# Side-chain changes in a minibinder against a bacterial peroxiredoxin

Target, a bacterial thioredoxin-dependent peroxiredoxin: MLKEGDKLPFFDRLNQKDEAVKSEQFIGKKPLVVFFYPKNFTPGCTAEVCSFRDKYADFLEYGAEVIGVSVDSVRSHERFASSFDLPYSLLSDSDKSLQEAFKINPQFFGVLTRRVTFVFDKEGKLTLAHDSLNPISHIYKALKALKSETVV

Starting design, a helical minibinder of 81 residues: SEKRVLKAAQEAYEEILKELGKRSSDFESEEALPEMAEVQKEAGRRIRKRVPDVDLSDDTIDALFHAAVFLQERKEAAEAQ

Predicted complex (target, then binder):
Amino acid sequence: MLKEGDKLPFFDRLNQKDEAVKSEQFIGKKPLVVFFYPKNFTPGCTAEVCSFRDKYADFLEYGAEVIGVSVDSVRSHERFASSFDLPYSLLSDSDKSLQEAFKINPQFFGVLTRRVTFVFDKEGKLTLAHDSLNPISHIYKALKALKSETVV
Amino acid sequence: SEKRVLKAAQEAYEEILKELGKRSSDFESEEALPEMAEVQKEAGRRIRKRVPDVDLSDDTIDALFHAAVFLQERKEAAEAQ
């Protein structure tokens, strides 16, 4: 898994609205929260994405952006985001190339069942890698990491 | 072993789906979440019954459930082709 100080991996992907989301948009511009979750439309994963939604204003106050990643298709992400009014981008990792770039090891026979949240500072350096099966801790840990960066 | 525990999860989820007369894809909506929550609880009970010699935490049961859902969707997609 990526370690503290590592650089934001390259990505250029379509979100659920068929809009391009590129890693270069954030480097030198704003902190970025990237969270990986297992599967759309399951209770724990839905709780996680909705918790990020409910706290999205807090992330924006820190100047950060939030991106969710799962192996689900763009179409499934469109339905998921629409169903739960998710205000941030969801990226499809059906080819698992983002998991590989972030150095996330699959848990069960090539199936990602881990929940991993990464926080990158404004320069694209990793400040948090949080790997927890608890869906709620990810929001708290991400906000804490952003708060630590903004305290003078 | 990890193989035996994963197989138990796959079998538990598939068994529940057969009893309900549903496919995994039938749960891809907001309206299905309450029933999916009940399916997840029942799957956890059946996984533990299938491997009673293994101490499985609630977190591990959650991970096994998501693995079972993913694998079942791949199986359903393959059958549709």

The site is built mainly from loops and helices. One target segment runs from Pro38 and Lys39 through Phe41 and Thr42 into a helix carrying Pro43 and Thr46. Another helix supplies Arg79 and Phe84, and a strand supplies Arg115. Further loops present the hydrophobic Phe108, Phe109, Val111 and Leu133. The starting binder meets this surface with helix 3, parts of helices 1 and 2, and the loop preceding helix 2.

All structures and changes in binding described here are computed by structure prediction rather than measured in the laboratory. Each variant is made from the running best, initially the starting design, and compared with it.

1. Leu33→Asn + Ala63→Thr. In binder helix 2, Leu33 rests against target Thr42, Thr46 and Phe84, while in helix 3, Ala63 touches target Phe108. The pair is predicted to be neutral and is not kept. Binder Asn33 only grazes target Pro43 and Thr46, whereas binder Thr63 stays on target Phe108. Binder Val69 gains a contact with target Thr42, which may offset some of the lost packing.

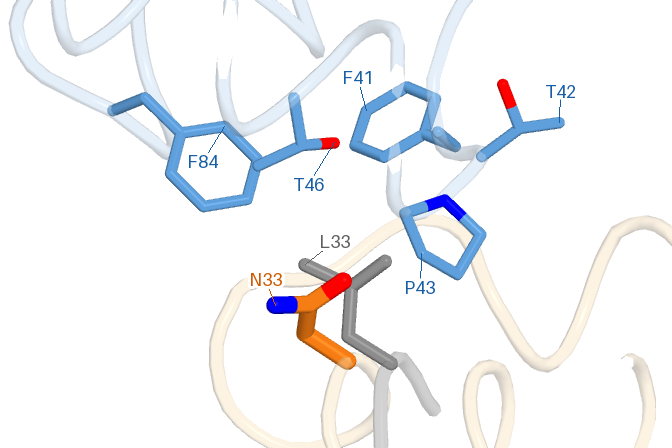
Leu33→Asn beside target Phe41, Thr42, Pro43, Thr46 and Phe84, with the old side chain in gray, the new one in orange and target residues in blue. Here and below, any dashes link polar atoms that lie close in one sampled model; some don't hold up in repeat predictions, and the text doesn't count them.

2. His66→Thr. This histidine in binder helix 3 lies against target Pro38 and Thr42 and forms a hydrogen bond to the latter. The mutation is predicted to be strongly beneficial, and the variant becomes the running best. Threonine keeps the packing but gives up the hydrogen bond. Nearby, binder Asp62 now hydrogen-bonds to the backbone of target Gly44, and binder Phe65 reaches target Pro43. The smaller side chain probably lets the helix settle so that its neighbors can engage.

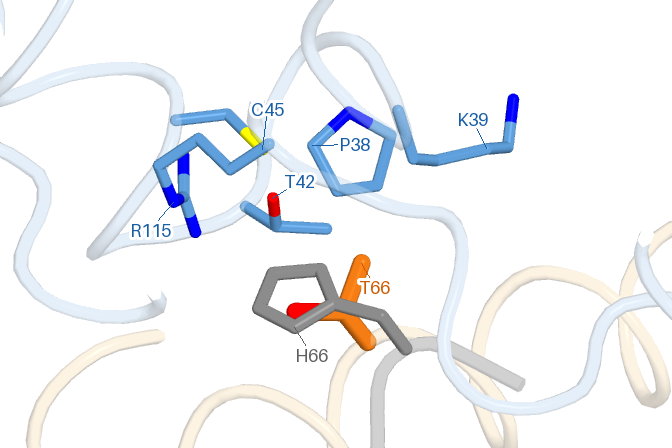
His66→Thr with target Pro38, Lys39, Thr42, Cys45 and Arg115.

3. Phe65→Gly. The ring of Phe65, in binder helix 3, contacts target Pro43. Its removal is predicted to be strongly deleterious, so phenylalanine stays. Glycine makes no lasting contact with the target. In addition, binder Asp62 loses its hydrogen bond to target Gly44, and binder Thr66 leaves target Pro38. Aromatic rings pack well against proline, and this one may brace the surrounding interface. Glycine's flexibility could also weaken the helix.

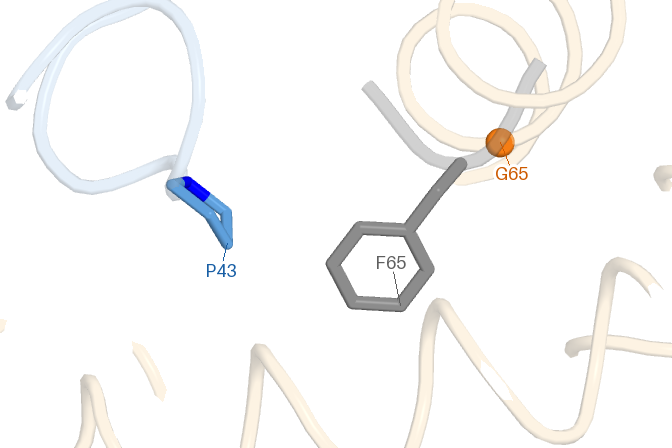
Phe65→Gly with target Pro43.

4. Arg4→Lys. Arg4, in binder helix 1, has no persistent partner on the target. The exchange is predicted to be neutral, leaving the running best unchanged. Lysine finds no partner either, although a few contacts shift elsewhere. Keeping the same charge at a position outside the interface presumably changes little.

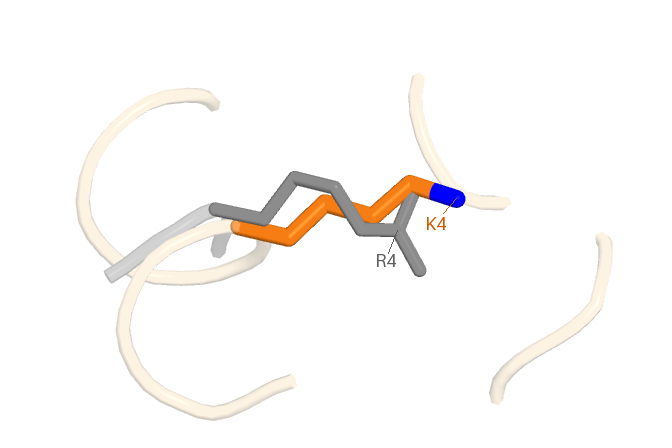
Arg4→Lys, with no target residue near enough to be drawn.

5. Arg74→Leu. Arg74 sits late in binder helix 3 and does not consistently touch the target. The predicted effect is neutral, and the mutation is not carried forward. Leucine also remains unengaged. A hydrophobic side chain generally helps by becoming buried, and this one appears to have no target surface to cover.

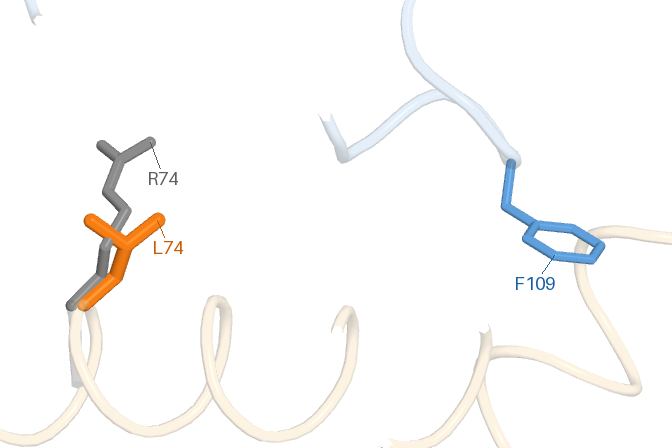
Arg74→Leu with target Phe109.

6. Leu71→Glu. Leu71, in binder helix 3, touches target Val111 in the starting design but has no stable target contact in the running best. Glutamate is predicted to be deleterious, so leucine is retained. The new side chain also lacks a stable contact, and binder Phe70 actually gains packing against target Pro38 and Leu112. The contacts therefore do not explain the result, though a charge near the target's hydrophobic loop may be costly.

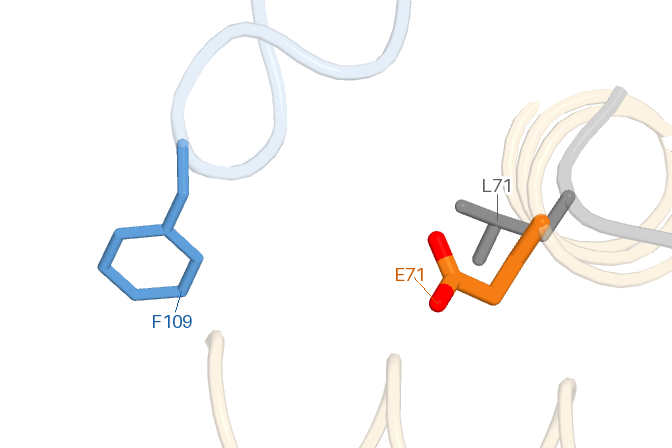
Leu71→Glu with target Phe109.

7. Glu28→Ile + Thr66→Trp. From the binder loop, Glu28 leans on target Phe41 and forms a salt bridge with target Arg79. Binder Thr66 sits against target Pro38 and Thr42. Together the mutations are predicted to be strongly deleterious, and neither is kept. The binder cannot be placed reliably on the target, so no new contacts can be described. Tryptophan may be too bulky for its position, and isoleucine cannot form a salt bridge, but their effects cannot be separated.

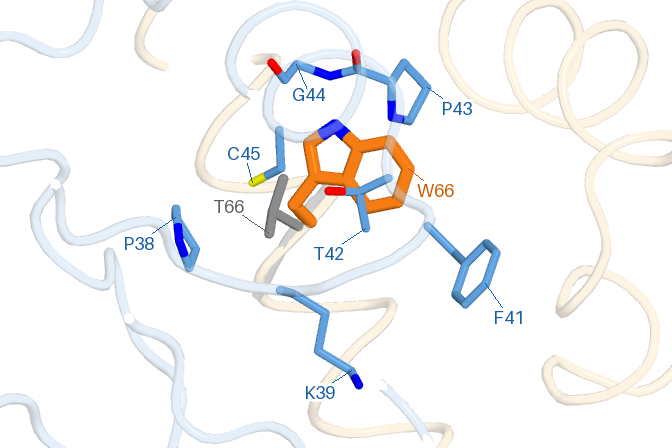
Thr66→Trp, overlaid on the earlier design's pose, with target Pro38, Lys39 and Phe41 through Cys45.

8. Gln40→Leu + Val69→Tyr. Gln40, in binder helix 2, contacts target Pro43, and Val69, in binder helix 3, contacts target Thr42. This combination is predicted to be strongly deleterious and is set aside. Leucine stays on target Pro43, while tyrosine spans target Lys39 and Thr42. However, binder Glu28, Phe65 and Thr66 lose their packing against target Phe41, Pro43 and Pro38, respectively. The large tyrosine may shift the binder out of position, although the leucine could contribute as well.

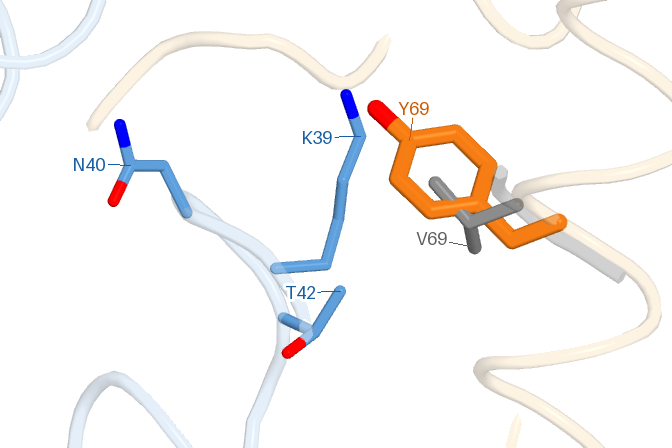
Val69→Tyr with target Lys39, Asn40 and Thr42.

9. Val69→Ala. Here the binder valine that meets target Thr42 is changed alone. The prediction is deleterious, and valine remains. Alanine touches target Lys39 instead, and binder Thr66 trades its contact with target Pro38 for one with that lysine. Valine's branched side chain plausibly fills a space beside target Thr42 that a single methyl group cannot, keeping helix 3 in register.

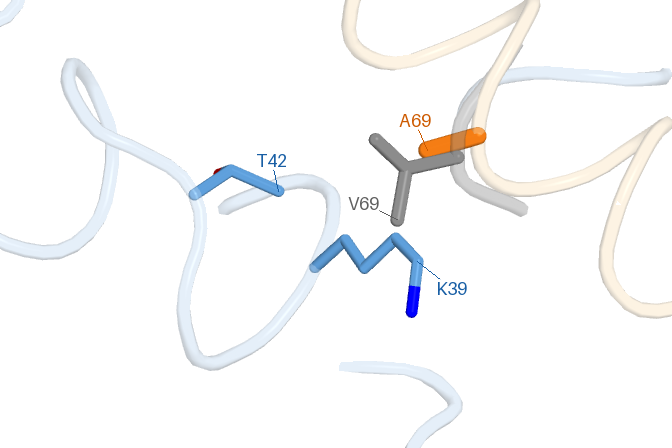
Val69→Ala with target Lys39 and Thr42.

10. Glu73→Asp. Glu73, in binder helix 3, lies along target Lys39 and forms a salt bridge with it. Shortening the side chain is predicted to be beneficial, and Asp73 joins Thr66 in the running best. Aspartate preserves both the packing and the salt bridge. Farther away, binder Glu2 gains target Phe109 and binder Glu30 loses target Ser83. These contacts offer no clear explanation, but the shorter acid may give up less conformational freedom when it pairs with the lysine.

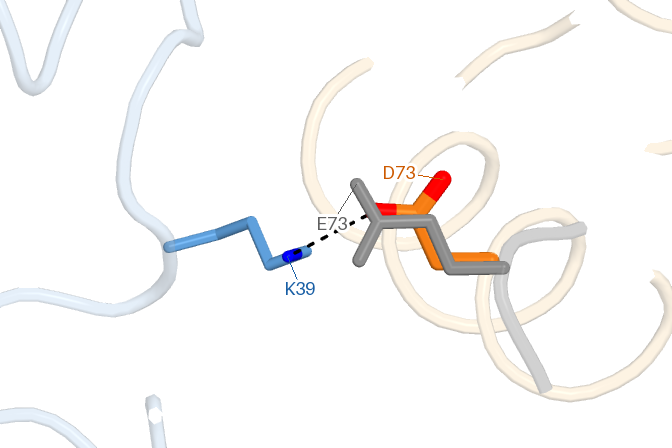
Glu73→Asp with target Lys39.

11. Glu30→Gly + Ala37→Ile. Both positions belong to binder helix 2, where Glu30 rests on target Phe84 and Ala37 just brushes target Pro43. The pair is predicted to be beneficial, and both mutations enter the running best. Glycine has only glancing contact with target Phe41, Ser83 and Phe84, while isoleucine packs against target Pro43. Better hydrophobic coverage of the proline is one plausible cause, and removal of a charge beside target Phe84 is another. Neither mutation is tested alone, so the gain belongs to the pair.

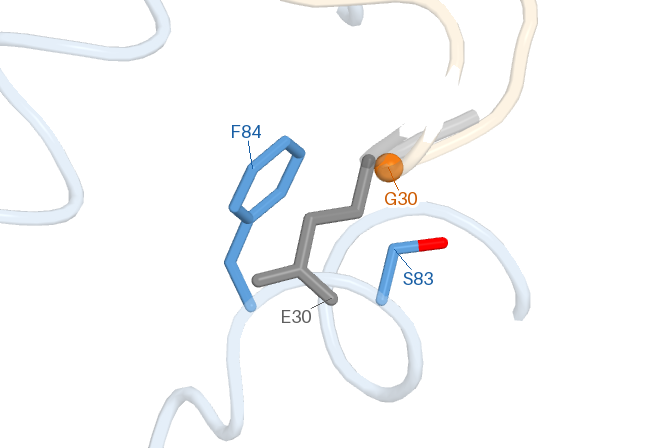
Glu30→Gly with target Ser83 and Phe84.

12. Thr66→Leu. In the running best, binder Thr66 nestles among target Pro38, Thr42 and Leu112. Leucine is predicted to be deleterious and is not adopted. It still touches target Pro38 and Thr42 but no longer Leu112, and binder Asp62 loses both its hydrogen bond to target Gly44 and its salt bridge to target Arg115. Histidine, leucine and tryptophan (the last in a double mutant) all fare worse than threonine, which suggests that space here is limited.

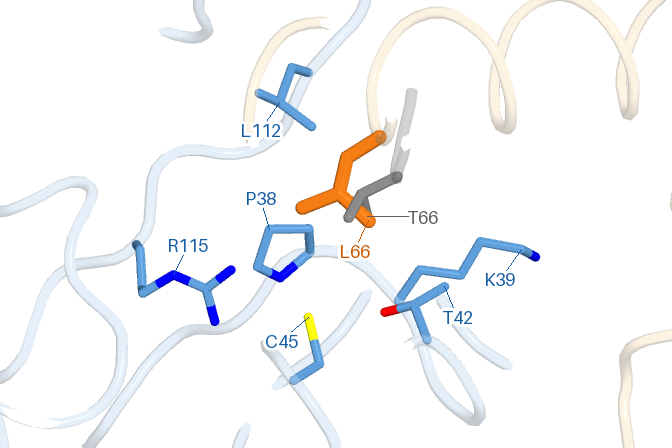
Thr66→Leu with target Pro38, Lys39, Thr42, Cys45, Leu112 and Arg115.

13. Asp62→Asn + Ala67→Arg. In binder helix 3, Asp62 engages target Arg115 and the backbone of target Gly44, and Ala67 touches target Leu112. The variant is predicted to be deleterious, so the running best stands. Asparagine holds no steady contact. Arginine hydrogen-bonds to the backbone of target Val111 and lies against target Val111 and Leu112, while binder Phe70 and Leu71 lose that valine. The cost may come from the missing carboxylate, from arginine displacing hydrophobic neighbors, or from both.

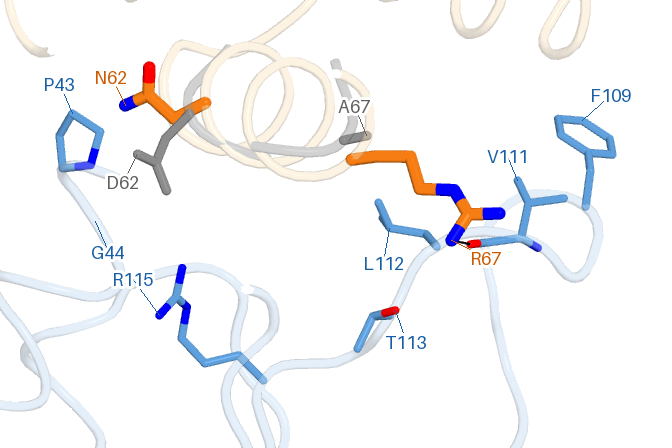
Asp62→Asn + Ala67→Arg with target Pro43, Gly44, Phe109, Val111, Leu112, Thr113 and Arg115.

14. Leu33→Tyr + Phe70→Val. Binder Leu33 contacts target Thr46 and Phe84, and binder Phe70, in helix 3, covers target Lys39, Val71 and Val111. The outcome is predicted to be neutral, and neither mutation is retained. Tyrosine keeps leucine's partners and adds target Pro43, whereas valine keeps target Lys39 and Val111 but falls short of Val71. Both positions may be tolerant, or a gain at one may cancel a loss at the other.

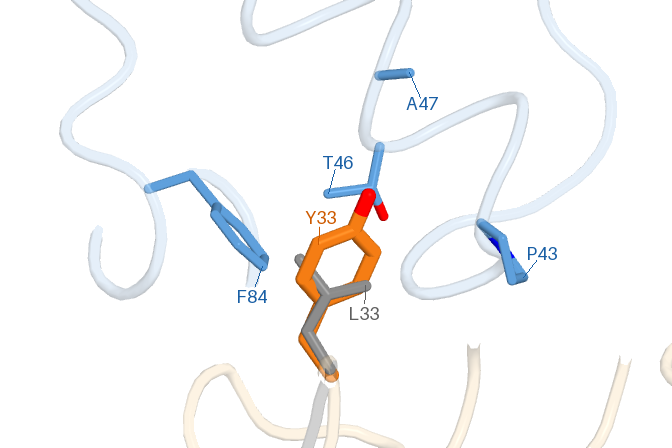
Leu33→Tyr with target Pro43, Thr46, Ala47 and Phe84.

15. Asp59→Ala. Early in binder helix 3, Asp59 lies against target Leu133 and Asn134. Truncation is predicted to be neutral, and aspartate stays. Alanine retains only the contact with target Leu133. The carboxylate forms no salt bridge or hydrogen bond with the target, which probably explains why it is dispensable.

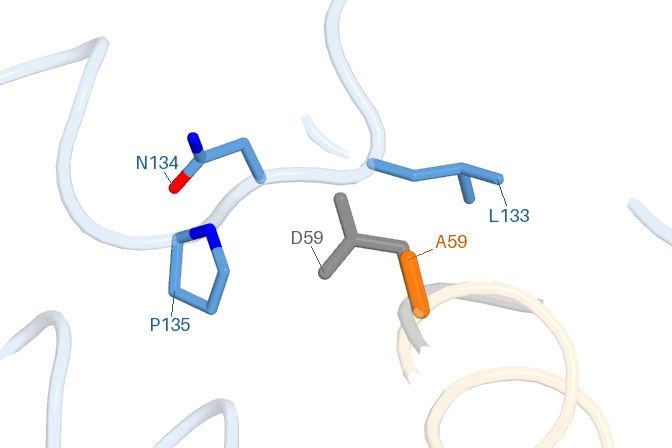
Asp59→Ala with target Leu133, Asn134 and Pro135.

16. Glu2→Val. Glu2, at the beginning of binder helix 1, touches target Phe109. Valine is predicted to be neutral and is not taken forward. It meets the same ring, with no contact changes elsewhere. This peripheral contact seems to be served equally well by valine or by the aliphatic part of glutamate.

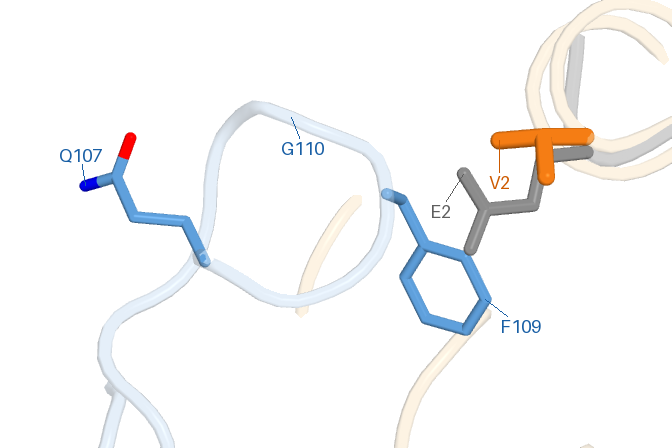
Glu2→Val with target Gln107, Phe109 and Gly110.

17. Glu14→Asp + Phe70→Ile. Glu14, in binder helix 1, makes no regular contact with the target, while binder Phe70 meets target Lys39, Val71 and Val111. With a neutral prediction, the running best is unchanged. Aspartate also stays clear of the target, and isoleucine keeps target Lys39 and Val111 but loses Val71. As in variant 14, an aliphatic side chain appears able to stand in for the ring.

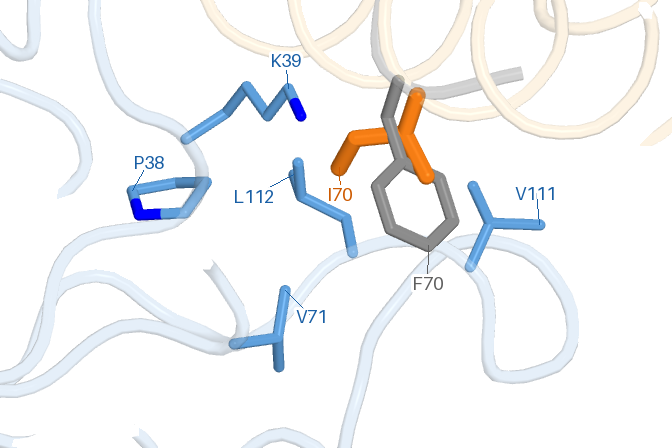
Phe70→Ile with target Pro38, Lys39, Val71, Val111 and Leu112.

18. Leu6→Phe + Phe70→Trp. Leu6, in binder helix 1, only skims target Phe109 and Val111, and binder Phe70 again rests on target Lys39, Val71 and Val111. Enlarging both is predicted to be neutral, and neither change is kept. Binder Phe6 packs against target Phe108, Phe109 and Val111, while binder Trp70 holds target Lys39 and Val111 without Val71. The extra packing from helix 1 may add little, or the tryptophan may offset it.

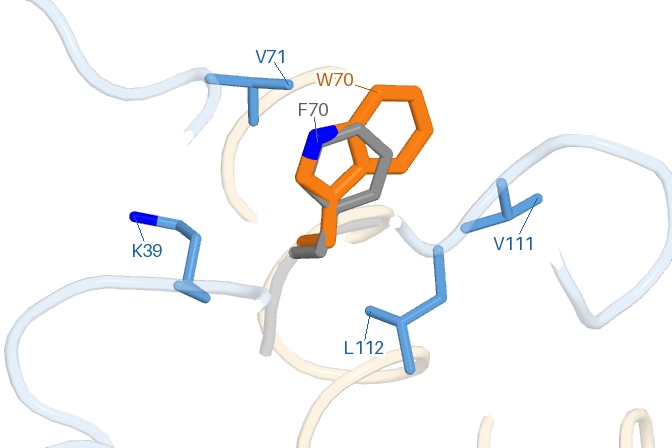
Phe70→Trp with target Lys39, Val71, Val111 and Leu112.

The best design overall is variant 11, which carries Glu30→Gly + Ala37→Ile + His66→Thr + Glu73→Asp. Together these mutations are predicted to be strongly beneficial relative to the start, and the interface is modelled with confidence.

Final design: SEKRVLKAAQEAYEEILKELGKRSSDFESGEALPEMIEVQKEAGRRIRKRVPDVDLSDDTIDALFTAAVFLQDRKEAAEAQ

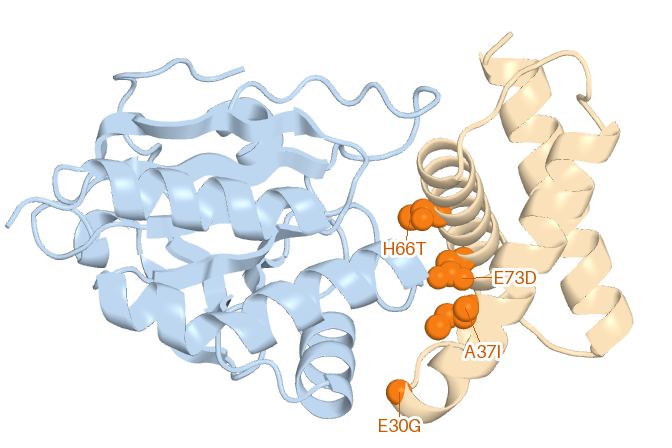
The whole final complex, with the target in pale blue, the binder in pale orange and the side chains that differ from the start as orange spheres.

The predictions favor a binder whose helix 3 fits closely along the target segment from Pro38 to Gly44. On the binder, this calls for a compact threonine at position 66, an aromatic ring at 65 against target Pro43, and a medium, branched side chain at 69 against target Thr42. Acidic residues flank this core: binder Asp62 meets target Arg115 and the Gly44 backbone, and at binder position 73 aspartate is preferred to glutamate opposite target Lys39. In helix 2, the favored pairing is glycine at 30 with isoleucine at 37, which joins binder Met36 and Gln40 around target Pro43. Binder Glu28 adds a salt bridge to target Arg79, although its own contribution is not isolated.

Binder positions 2, 4, 59 and 74 tolerate the substitutions tried, as do 33 and 70 within double mutants, with every replacement at 70 being hydrophobic. The predictions disfavor larger side chains at 66, glycine at 65, alanine at 69 and glutamate at 71. They also disfavor leucine at 40 combined with tyrosine at 69, and asparagine at 62 combined with arginine at 67. Against this target, they favor side chains sized to fit their own space while leaving their neighbors' contacts intact.